This site poses a mixed chemical problem. The target, a DNA-directed RNA polymerase II subunit from Ranavirus, offers a greasy strip with charged residues of both signs around it, so a binder must bury oily side chains there and still satisfy the charges at the rim. The binder is a small protein of 73 residues whose first two helices carry most of the contacts.

Target sequence: MDPKLVENVAAMLSSRGCGSPCELKFRTWQDLGHECVNPPQGYAIWYASCPVAAPFMKRFEPEPDAVNLLIYETSITFDAVKKLAAIDNLETFPAASFQFNLAKLIPRHVLWKRLNDPGYPKGAKFYPRLLVSDPACKYHGFRRGDLVHVHPHDVYVVI

Starting binder sequence: MSSFLRSKGAKRSFMTQYLLQFLAEFAKKNKLSSKKREELEEELKEILLPSYYKGDPKAFIKEMKKLKKKYKK

On the target, Phe100, Leu102, Leu105, Ile106 and Pro107 form the greasy strip. Asp2, Lys4, Lys104, Arg129 and Asp134 supply charge nearby. Everything here is computed, not measured: a structure prediction model supplies both the contacts and the interface score that decides each outcome, and no assay has tested them. The starting design is the first reference, and each design below is compared with the reference of the moment.

## Gly9 to Ala, Ala27 to Val, Arg37 to His

Q: Made together, are Gly9 to Ala and Ala27 to Val in helix 1 and Arg37 to His in helix 2 harmful or helpful?

A: Harmful, apparently: predicted binding is worse, and the reference stays. Ala9 now rests against target Tyr156, and Val27 against Gln99 and Phe100, where the old residues made only slight contact. Arg37, however, had a salt bridge with Asp2 and lay along Lys4 and Phe100. His37 keeps Phe100 and hydrogen-bonds to the backbone of Gln99, but loses the other two. The lost charge pairing may matter, though three edits share the result.

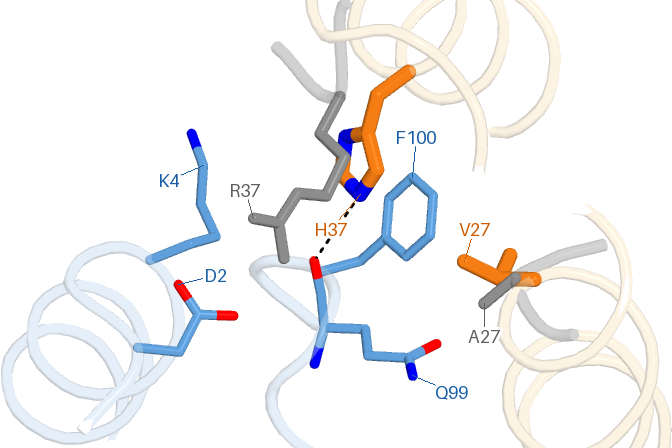
Close-up of Arg37 to His and Ala27 to Val, old side chains gray and new ones orange, with target residues Asp2, Lys4, Gln99 and Phe100 in blue. Here and below, any dashes link polar atoms that lie close in one sampled model; the text counts only contacts that most of the models share.

## Gln21 to Ile

Q: A colleague thinks the Gln21 to Ile design, changed in helix 1, binds more poorly than the reference. Is that so?

A: No, predicted binding is comparable, and the reference stays. Neither Gln21 nor Ile21 has a steady contact with the target. An edit that swaps a polar side chain for an oily one probably matters little here because the position does not face the partner.

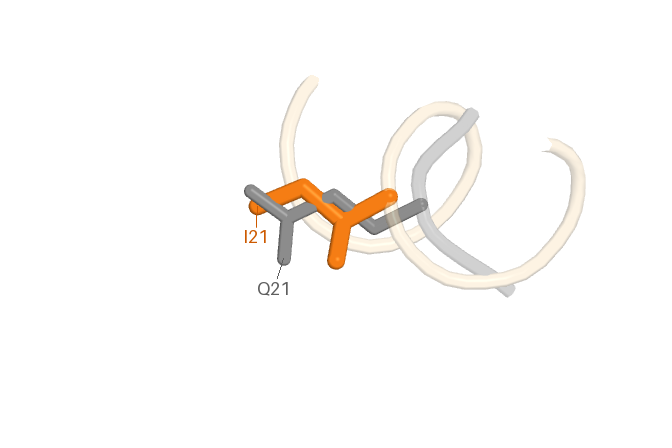
Close-up of Gln21 to Ile, with no target residue near enough to be drawn.

## Lys45 to Arg

Q: Does Lys45 to Arg, in helix 2, make the binder stickier to the target?

A: Yes, stickier, by prediction, and Arg45 joins the reference. Lys45 only grazes target Lys104 and Leu105. Arg45 lies against Lys104 and hydrogen-bonds to its backbone. Arginine's larger polar group plausibly helps it make that bond, even beside a residue of like charge.

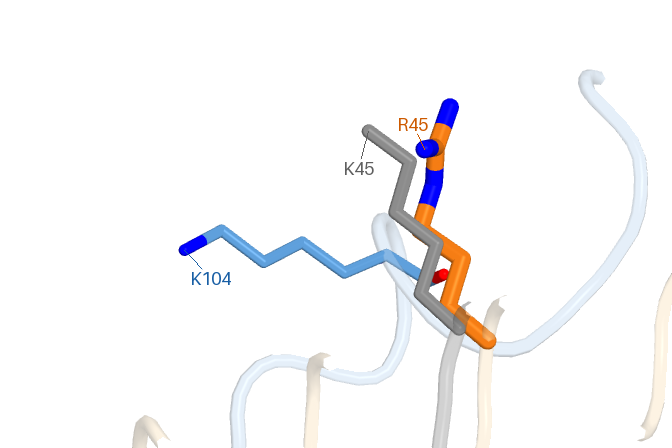
Close-up of Lys45 to Arg, with target residue Lys104.

## Leu23 to Gly, Ala27 to Val, Tyr53 to Phe

Q: If the binder carried Leu23 to Gly and Ala27 to Val in helix 1, plus Tyr53 to Phe in the loop after helix 2, would its binding get stronger?

A: Yes, it is predicted to get stronger, and all three edits are carried forward. Leu23 gives up its packing on Phe100, leaving Gly23 with a faint touch, while Val27 takes up contact with the same ring. Phe53 keeps Tyr53's neighbors, Pro107 and Pro152, without the hydroxyl. Val27 may partly make up for the lost leucine, but the edits' separate shares are unknown.

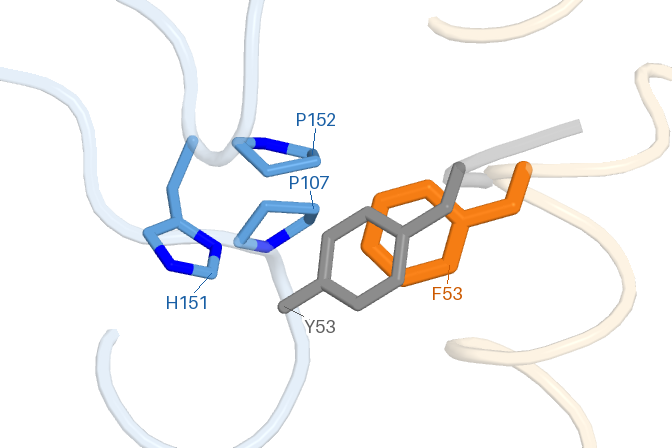
Close-up of Tyr53 to Phe, with target residues Pro107, His151 and Pro152.

## Glu41 to Asp, Arg45 to Leu

Q: Are Glu41 to Asp and Arg45 to Leu, both in helix 2, harmful or helpful together?

A: Harmful, apparently, and by a large predicted margin, so the reference stays. Glu41 lies on Phe100, hydrogen-bonds to the backbone of Asn101 and pairs with Lys104. Asp41 keeps only a salt bridge, now with Lys4. Leu45 swaps the polar contact at Lys104 for packing on Leu105. Aspartate's shorter side chain may be unable to do all of glutamate's work, though Leu45 could share the blame.

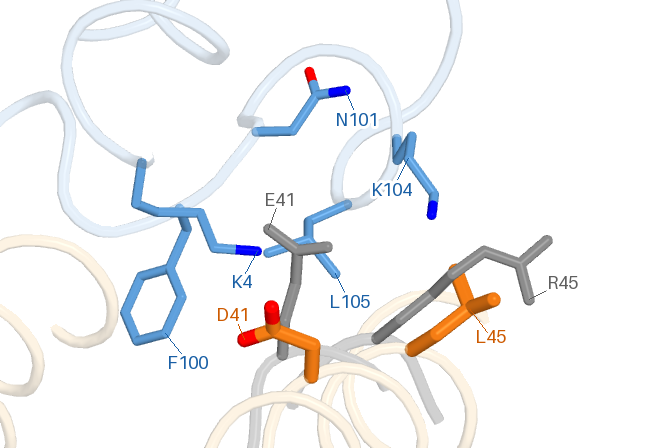
Close-up of Glu41 to Asp and Arg45 to Leu, with target residues Lys4, Phe100, Asn101, Lys104 and Leu105.

## Ser13 to Ala

Q: Is it true, as my colleague thinks, that Ser13 to Ala in helix 1 weakens binding relative to the reference?

A: No, binding is predicted to be about the same, and the reference stays. Ser13 hydrogen-bonds to target Asp134; Ala13 cannot, but still sits against that residue. The hydrogen bond therefore seems to add little in this model.

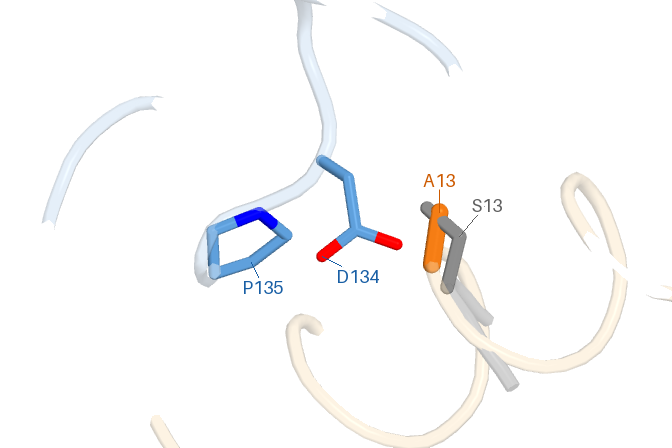
Close-up of Ser13 to Ala, with target residues Asp134 and Pro135.

## Val27 to Glu, Glu38 to Leu, Glu41 to Ile

Q: Do Val27 to Glu in helix 1 and Glu38 to Leu and Glu41 to Ile in helix 2 make the binder stickier?

A: No, far less sticky, by prediction, and the reference stays. Glu27 leaves Phe100 for Gln99. Leu38 loses a salt bridge with Lys4 and finds no steady partner. Ile41 stays on Phe100 but loses its links to Asn101 and Lys104. The likely trouble is charge: an acid replaces an oily residue by an aromatic ring, while two acids disappear beside target lysines. No single edit can be blamed.

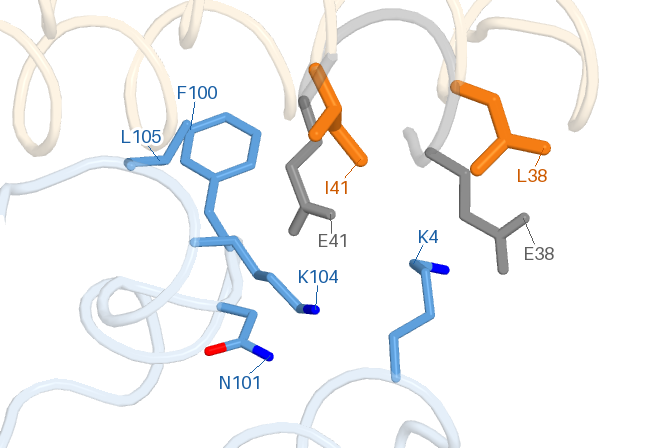
Close-up of Glu41 to Ile and Glu38 to Leu, with target residues Lys4, Phe100, Asn101, Lys104 and Leu105.

## Arg45 to His

Q: If the binder carried Arg45 to His in helix 2, would its binding get stronger?

A: No, it is predicted to weaken, and the reference stays. Yet His45 keeps both of Arg45's contacts, the packing on Lys104 and the hydrogen bond to its backbone. Nearby, Phe22 and Leu44 even gain contacts with Phe100 and Leu105. The contacts do not explain this result.

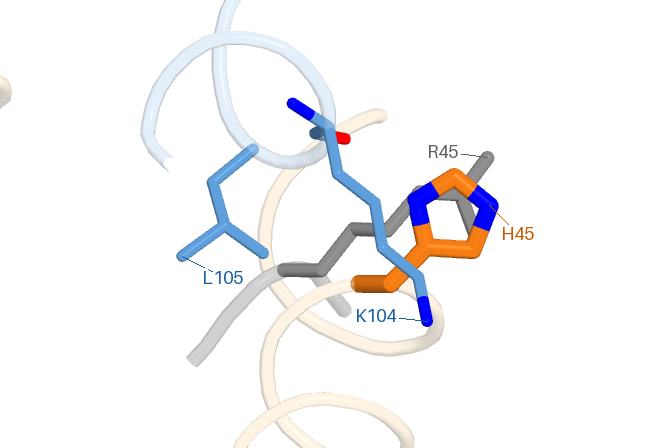
Close-up of Arg45 to His, with target residues Lys104 and Leu105.

## Arg37 to Leu

Q: Is Arg37 to Leu, in helix 2, harmful or helpful?

A: Harmful, apparently, with worse predicted binding; the reference stays. Arg37 pairs with Asp2, lies along Lys4 and hydrogen-bonds to Gln99. Leu37 merely brushes Gln99. The rim also rearranges, as Glu38 loses its salt bridge with Lys4 and Glu41 turns to Lys4 from Lys104. Leucine probably costs binding here because it gives up the charge and gains no firm oily contact in return.

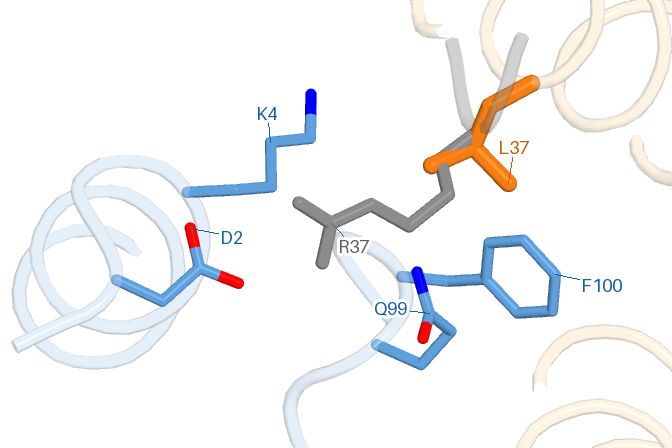
Close-up of Arg37 to Leu, with target residues Asp2, Lys4, Gln99 and Phe100.

## Ser34 to Glu

Q: My colleague expects the Ser34 to Glu design, changed in helix 2, to bind more poorly than the reference. Is that right?

A: No, predicted binding is comparable, and the reference stays. Both Ser34 and Glu34 make only a light contact with target Lys4. The opposite charges might be expected to attract, but no salt bridge forms in the model, which fits the flat outcome.

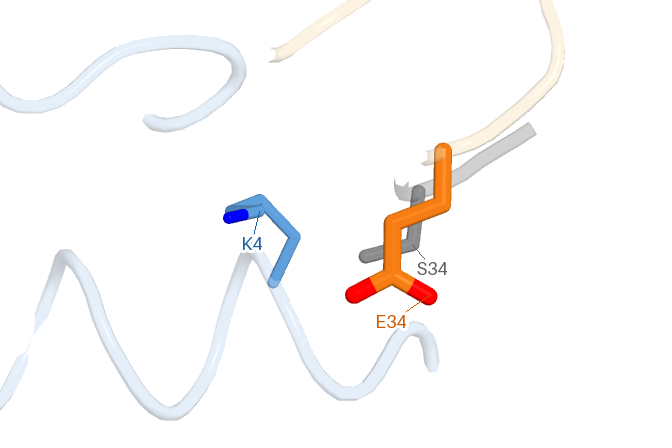
Close-up of Ser34 to Glu, with target residue Lys4.

## Ser13 to Gln, Leu49 to Gln, Tyr52 to His

Q: Does the binder become stickier with Ser13 to Gln in helix 1 and Leu49 to Gln and Tyr52 to His in helix 2?

A: No, less sticky, by prediction, and the reference stays. Gln13 still rests against Asp134. Leu49 had covered Leu105, Ile106 and Pro107, and Tyr52 had covered Ile106 and Pro107 while hydrogen-bonding to His109. Gln49 and His52 keep no steady contact. Losing oily cover over a greasy patch is the likely cost, though the edits were not separated.

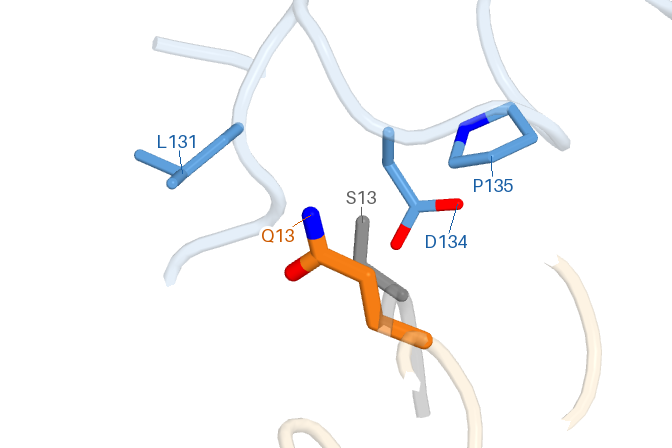
Close-up of Ser13 to Gln, with target residues Leu131, Asp134 and Pro135.

## Gly9 to Ala, Ser13 to Asp, Glu41 to Asp

Q: Would binding get stronger with Gly9 to Ala and Ser13 to Asp in helix 1 and Glu41 to Asp in helix 2?

A: No, it is predicted to weaken greatly, and the reference stays. Ala9 has only slight contacts, as Gly9 did. Asp13 touches Pro135 but puts its negative charge near that of Asp134. Asp41 loses Glu41's bonds to Asn101 and Lys104 and just grazes Phe100 and Leu105. Repulsion at 13 and the shorter acid at 41 are both plausible causes, and this design cannot divide the loss between them.

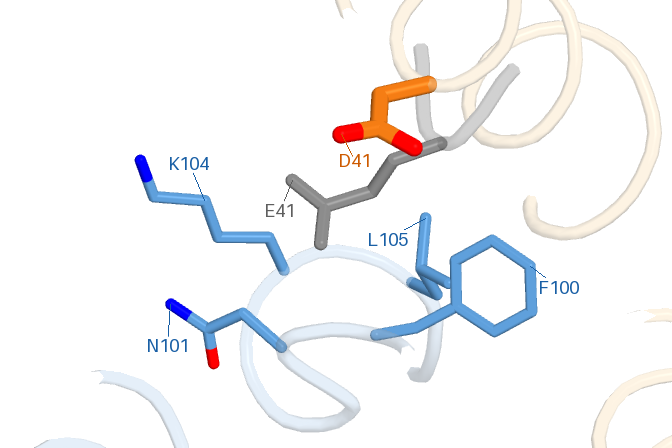
Close-up of Glu41 to Asp, with target residues Phe100, Asn101, Lys104 and Leu105.

## Arg45 to Lys

Q: Is Arg45 to Lys, which restores the starting residue in helix 2, harmful or helpful?

A: Neither, apparently: predicted binding is about the same, and the reference keeps Arg45. Lys45 loses the hydrogen bond to the backbone of Lys104 and touches Lys104 and Leu105 only lightly. The advantage arginine showed earlier does not reappear in reverse, so it may be small or depend on the other edits now present.

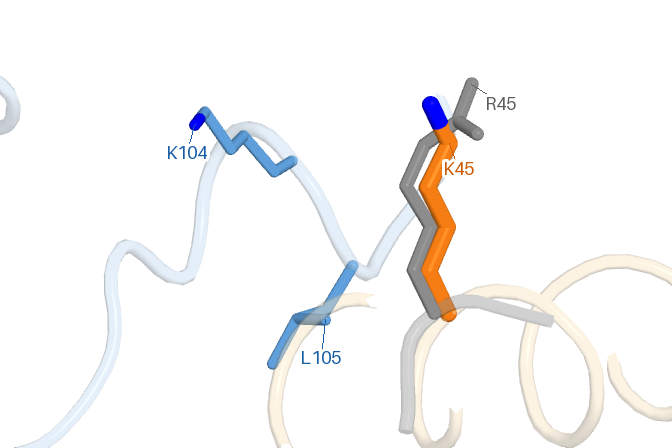
Close-up of Arg45 to Lys, with target residues Lys104 and Leu105.

## Gly9 to Ala, Leu44 to Met

Q: Is my colleague right that Gly9 to Ala in helix 1 with Leu44 to Met in helix 2 binds more poorly than the reference?

A: No, it is predicted to bind more strongly, and both edits are carried forward. Ala9 gains packing on Tyr156. Met44 keeps Leu44's contact with Phe100 and adds Leu105, perhaps because its side chain is longer and more flexible. Some contacts go elsewhere, including the salt bridge from Lys8 to Asp154. The gain belongs to the pair.

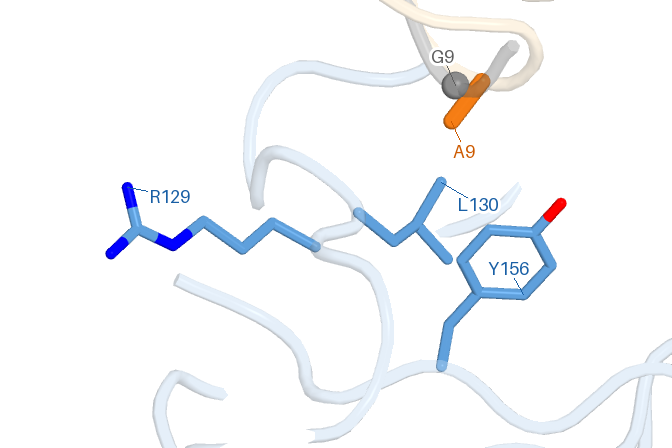
Close-up of Gly9 to Ala, with target residues Arg129, Leu130 and Tyr156.

## Arg37 to Val

Q: Does Arg37 to Val, in helix 2, make the binder stickier?

A: No, about equally sticky, by prediction, and the reference keeps Arg37. Val37 gives up the contacts with Asp2, Lys4 and Gln99 but settles on Phe100. That oily contact, which Leu37 lacked, may offset the lost charge pairing. In helix 1, Ala9 moves from Tyr156 to Arg129 and Leu131, and Arg12 trades a salt bridge with Asp154 for a hydrogen bond to the backbone of Arg129.

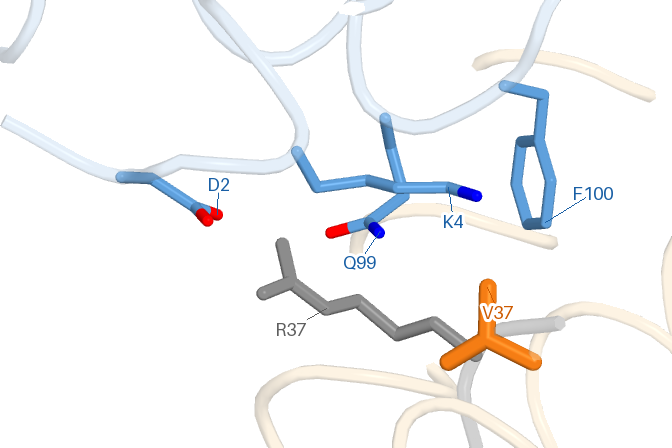
Close-up of Arg37 to Val, with target residues Asp2, Lys4, Gln99 and Phe100.

## Leu48 to Met

Q: If the binder carried Leu48 to Met in helix 2, would its binding get stronger?

A: Yes, it is predicted to get stronger, and Met48 joins the reference. Its own contacts do not show why: Leu48 packs on Leu105, whereas Met48 only skims Leu105 and Ile106. Ala9 and Arg12 make the same shift toward Arg129 seen with Val37, where binding stayed level, so that shift is not a sufficient explanation either.

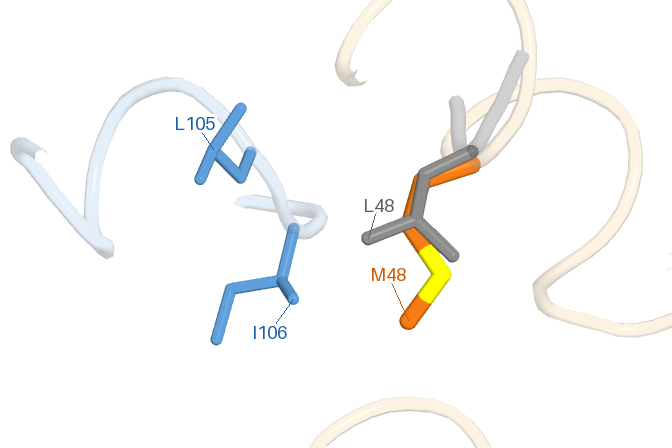
Close-up of Leu48 to Met, with target residues Leu105 and Ile106.

## Leu19 to Phe, Leu20 to Trp

Q: Are Leu19 to Phe and Leu20 to Trp, neighbors in helix 1, harmful or helpful together?

A: Harmful, apparently, and by a large predicted margin, so the reference stays. Phe19 keeps Leu105 and adds Leu102. Trp20 keeps Pro135 but trades Leu102 for Ser97 and Lys138. Contacts are not scarce, so the problem may be bulk, with large rings fitting poorly where leucines sat. The pair cannot be split.

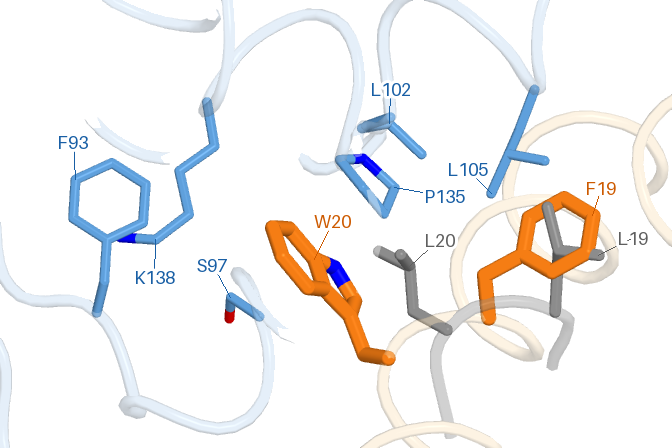
Close-up of Leu20 to Trp and Leu19 to Phe, with target residues Phe93, Ser97, Leu102, Leu105, Pro135 and Lys138.

## The best design and what this target wants

The overall best is the design completed by Leu48 to Met. It carries Ala9, Gly23, Val27, Met44, Arg45, Met48 and Phe53, and its predicted binding is far better than the start's.

Final binder sequence: MSSFLRSKAAKRSFMTQYLLQFGAEFVKKNKLSSKKREELEEEMREIMLPSYFKGDPKAFIKEMKKLKKKYKK

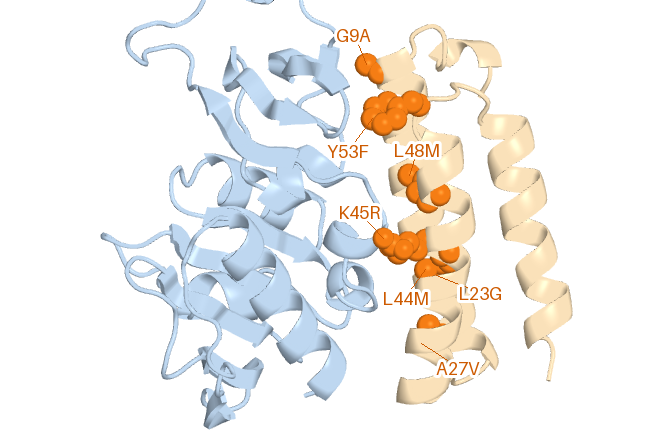
The whole final complex, target pale blue and binder pale orange, with the side chains that differ from the start as orange spheres.

The predictions favor an oily core with charges placed at its edge. Leu19, Leu20, Leu40, Met44, Leu49, Tyr52 and Phe53 cover the greasy strip and the prolines beside it. Polar replacements at 49 and 52 accompany a loss, as do bulky rings at 19 and 20, though each pair was tested only in combination. Val27 suits Phe100 within a favorable set, and an acid there appears only in a much weaker one.

At the rim, position 41 seems to want glutamate, which reaches Phe100, Asn101 and Lys104 at once; every design with aspartate or isoleucine there falls far behind, always with other edits present. Glu38 pairs with Lys4, and its one replacement also came in a group. Position 37 favors arginine or valine over leucine, so its salt bridge with Asp2 looks useful but replaceable. Position 45 accepts arginine or lysine, while histidine alone weakens predicted binding.

At 13, serine and alanine do equally well, and an acid facing Asp134 is best avoided, a caution drawn from charge and one combined design. Ala9 appears in both stronger and weaker sets, so its own value is unsettled. Positions 21 and 34, which have little contact with the target, offer little to gain from the edits tried.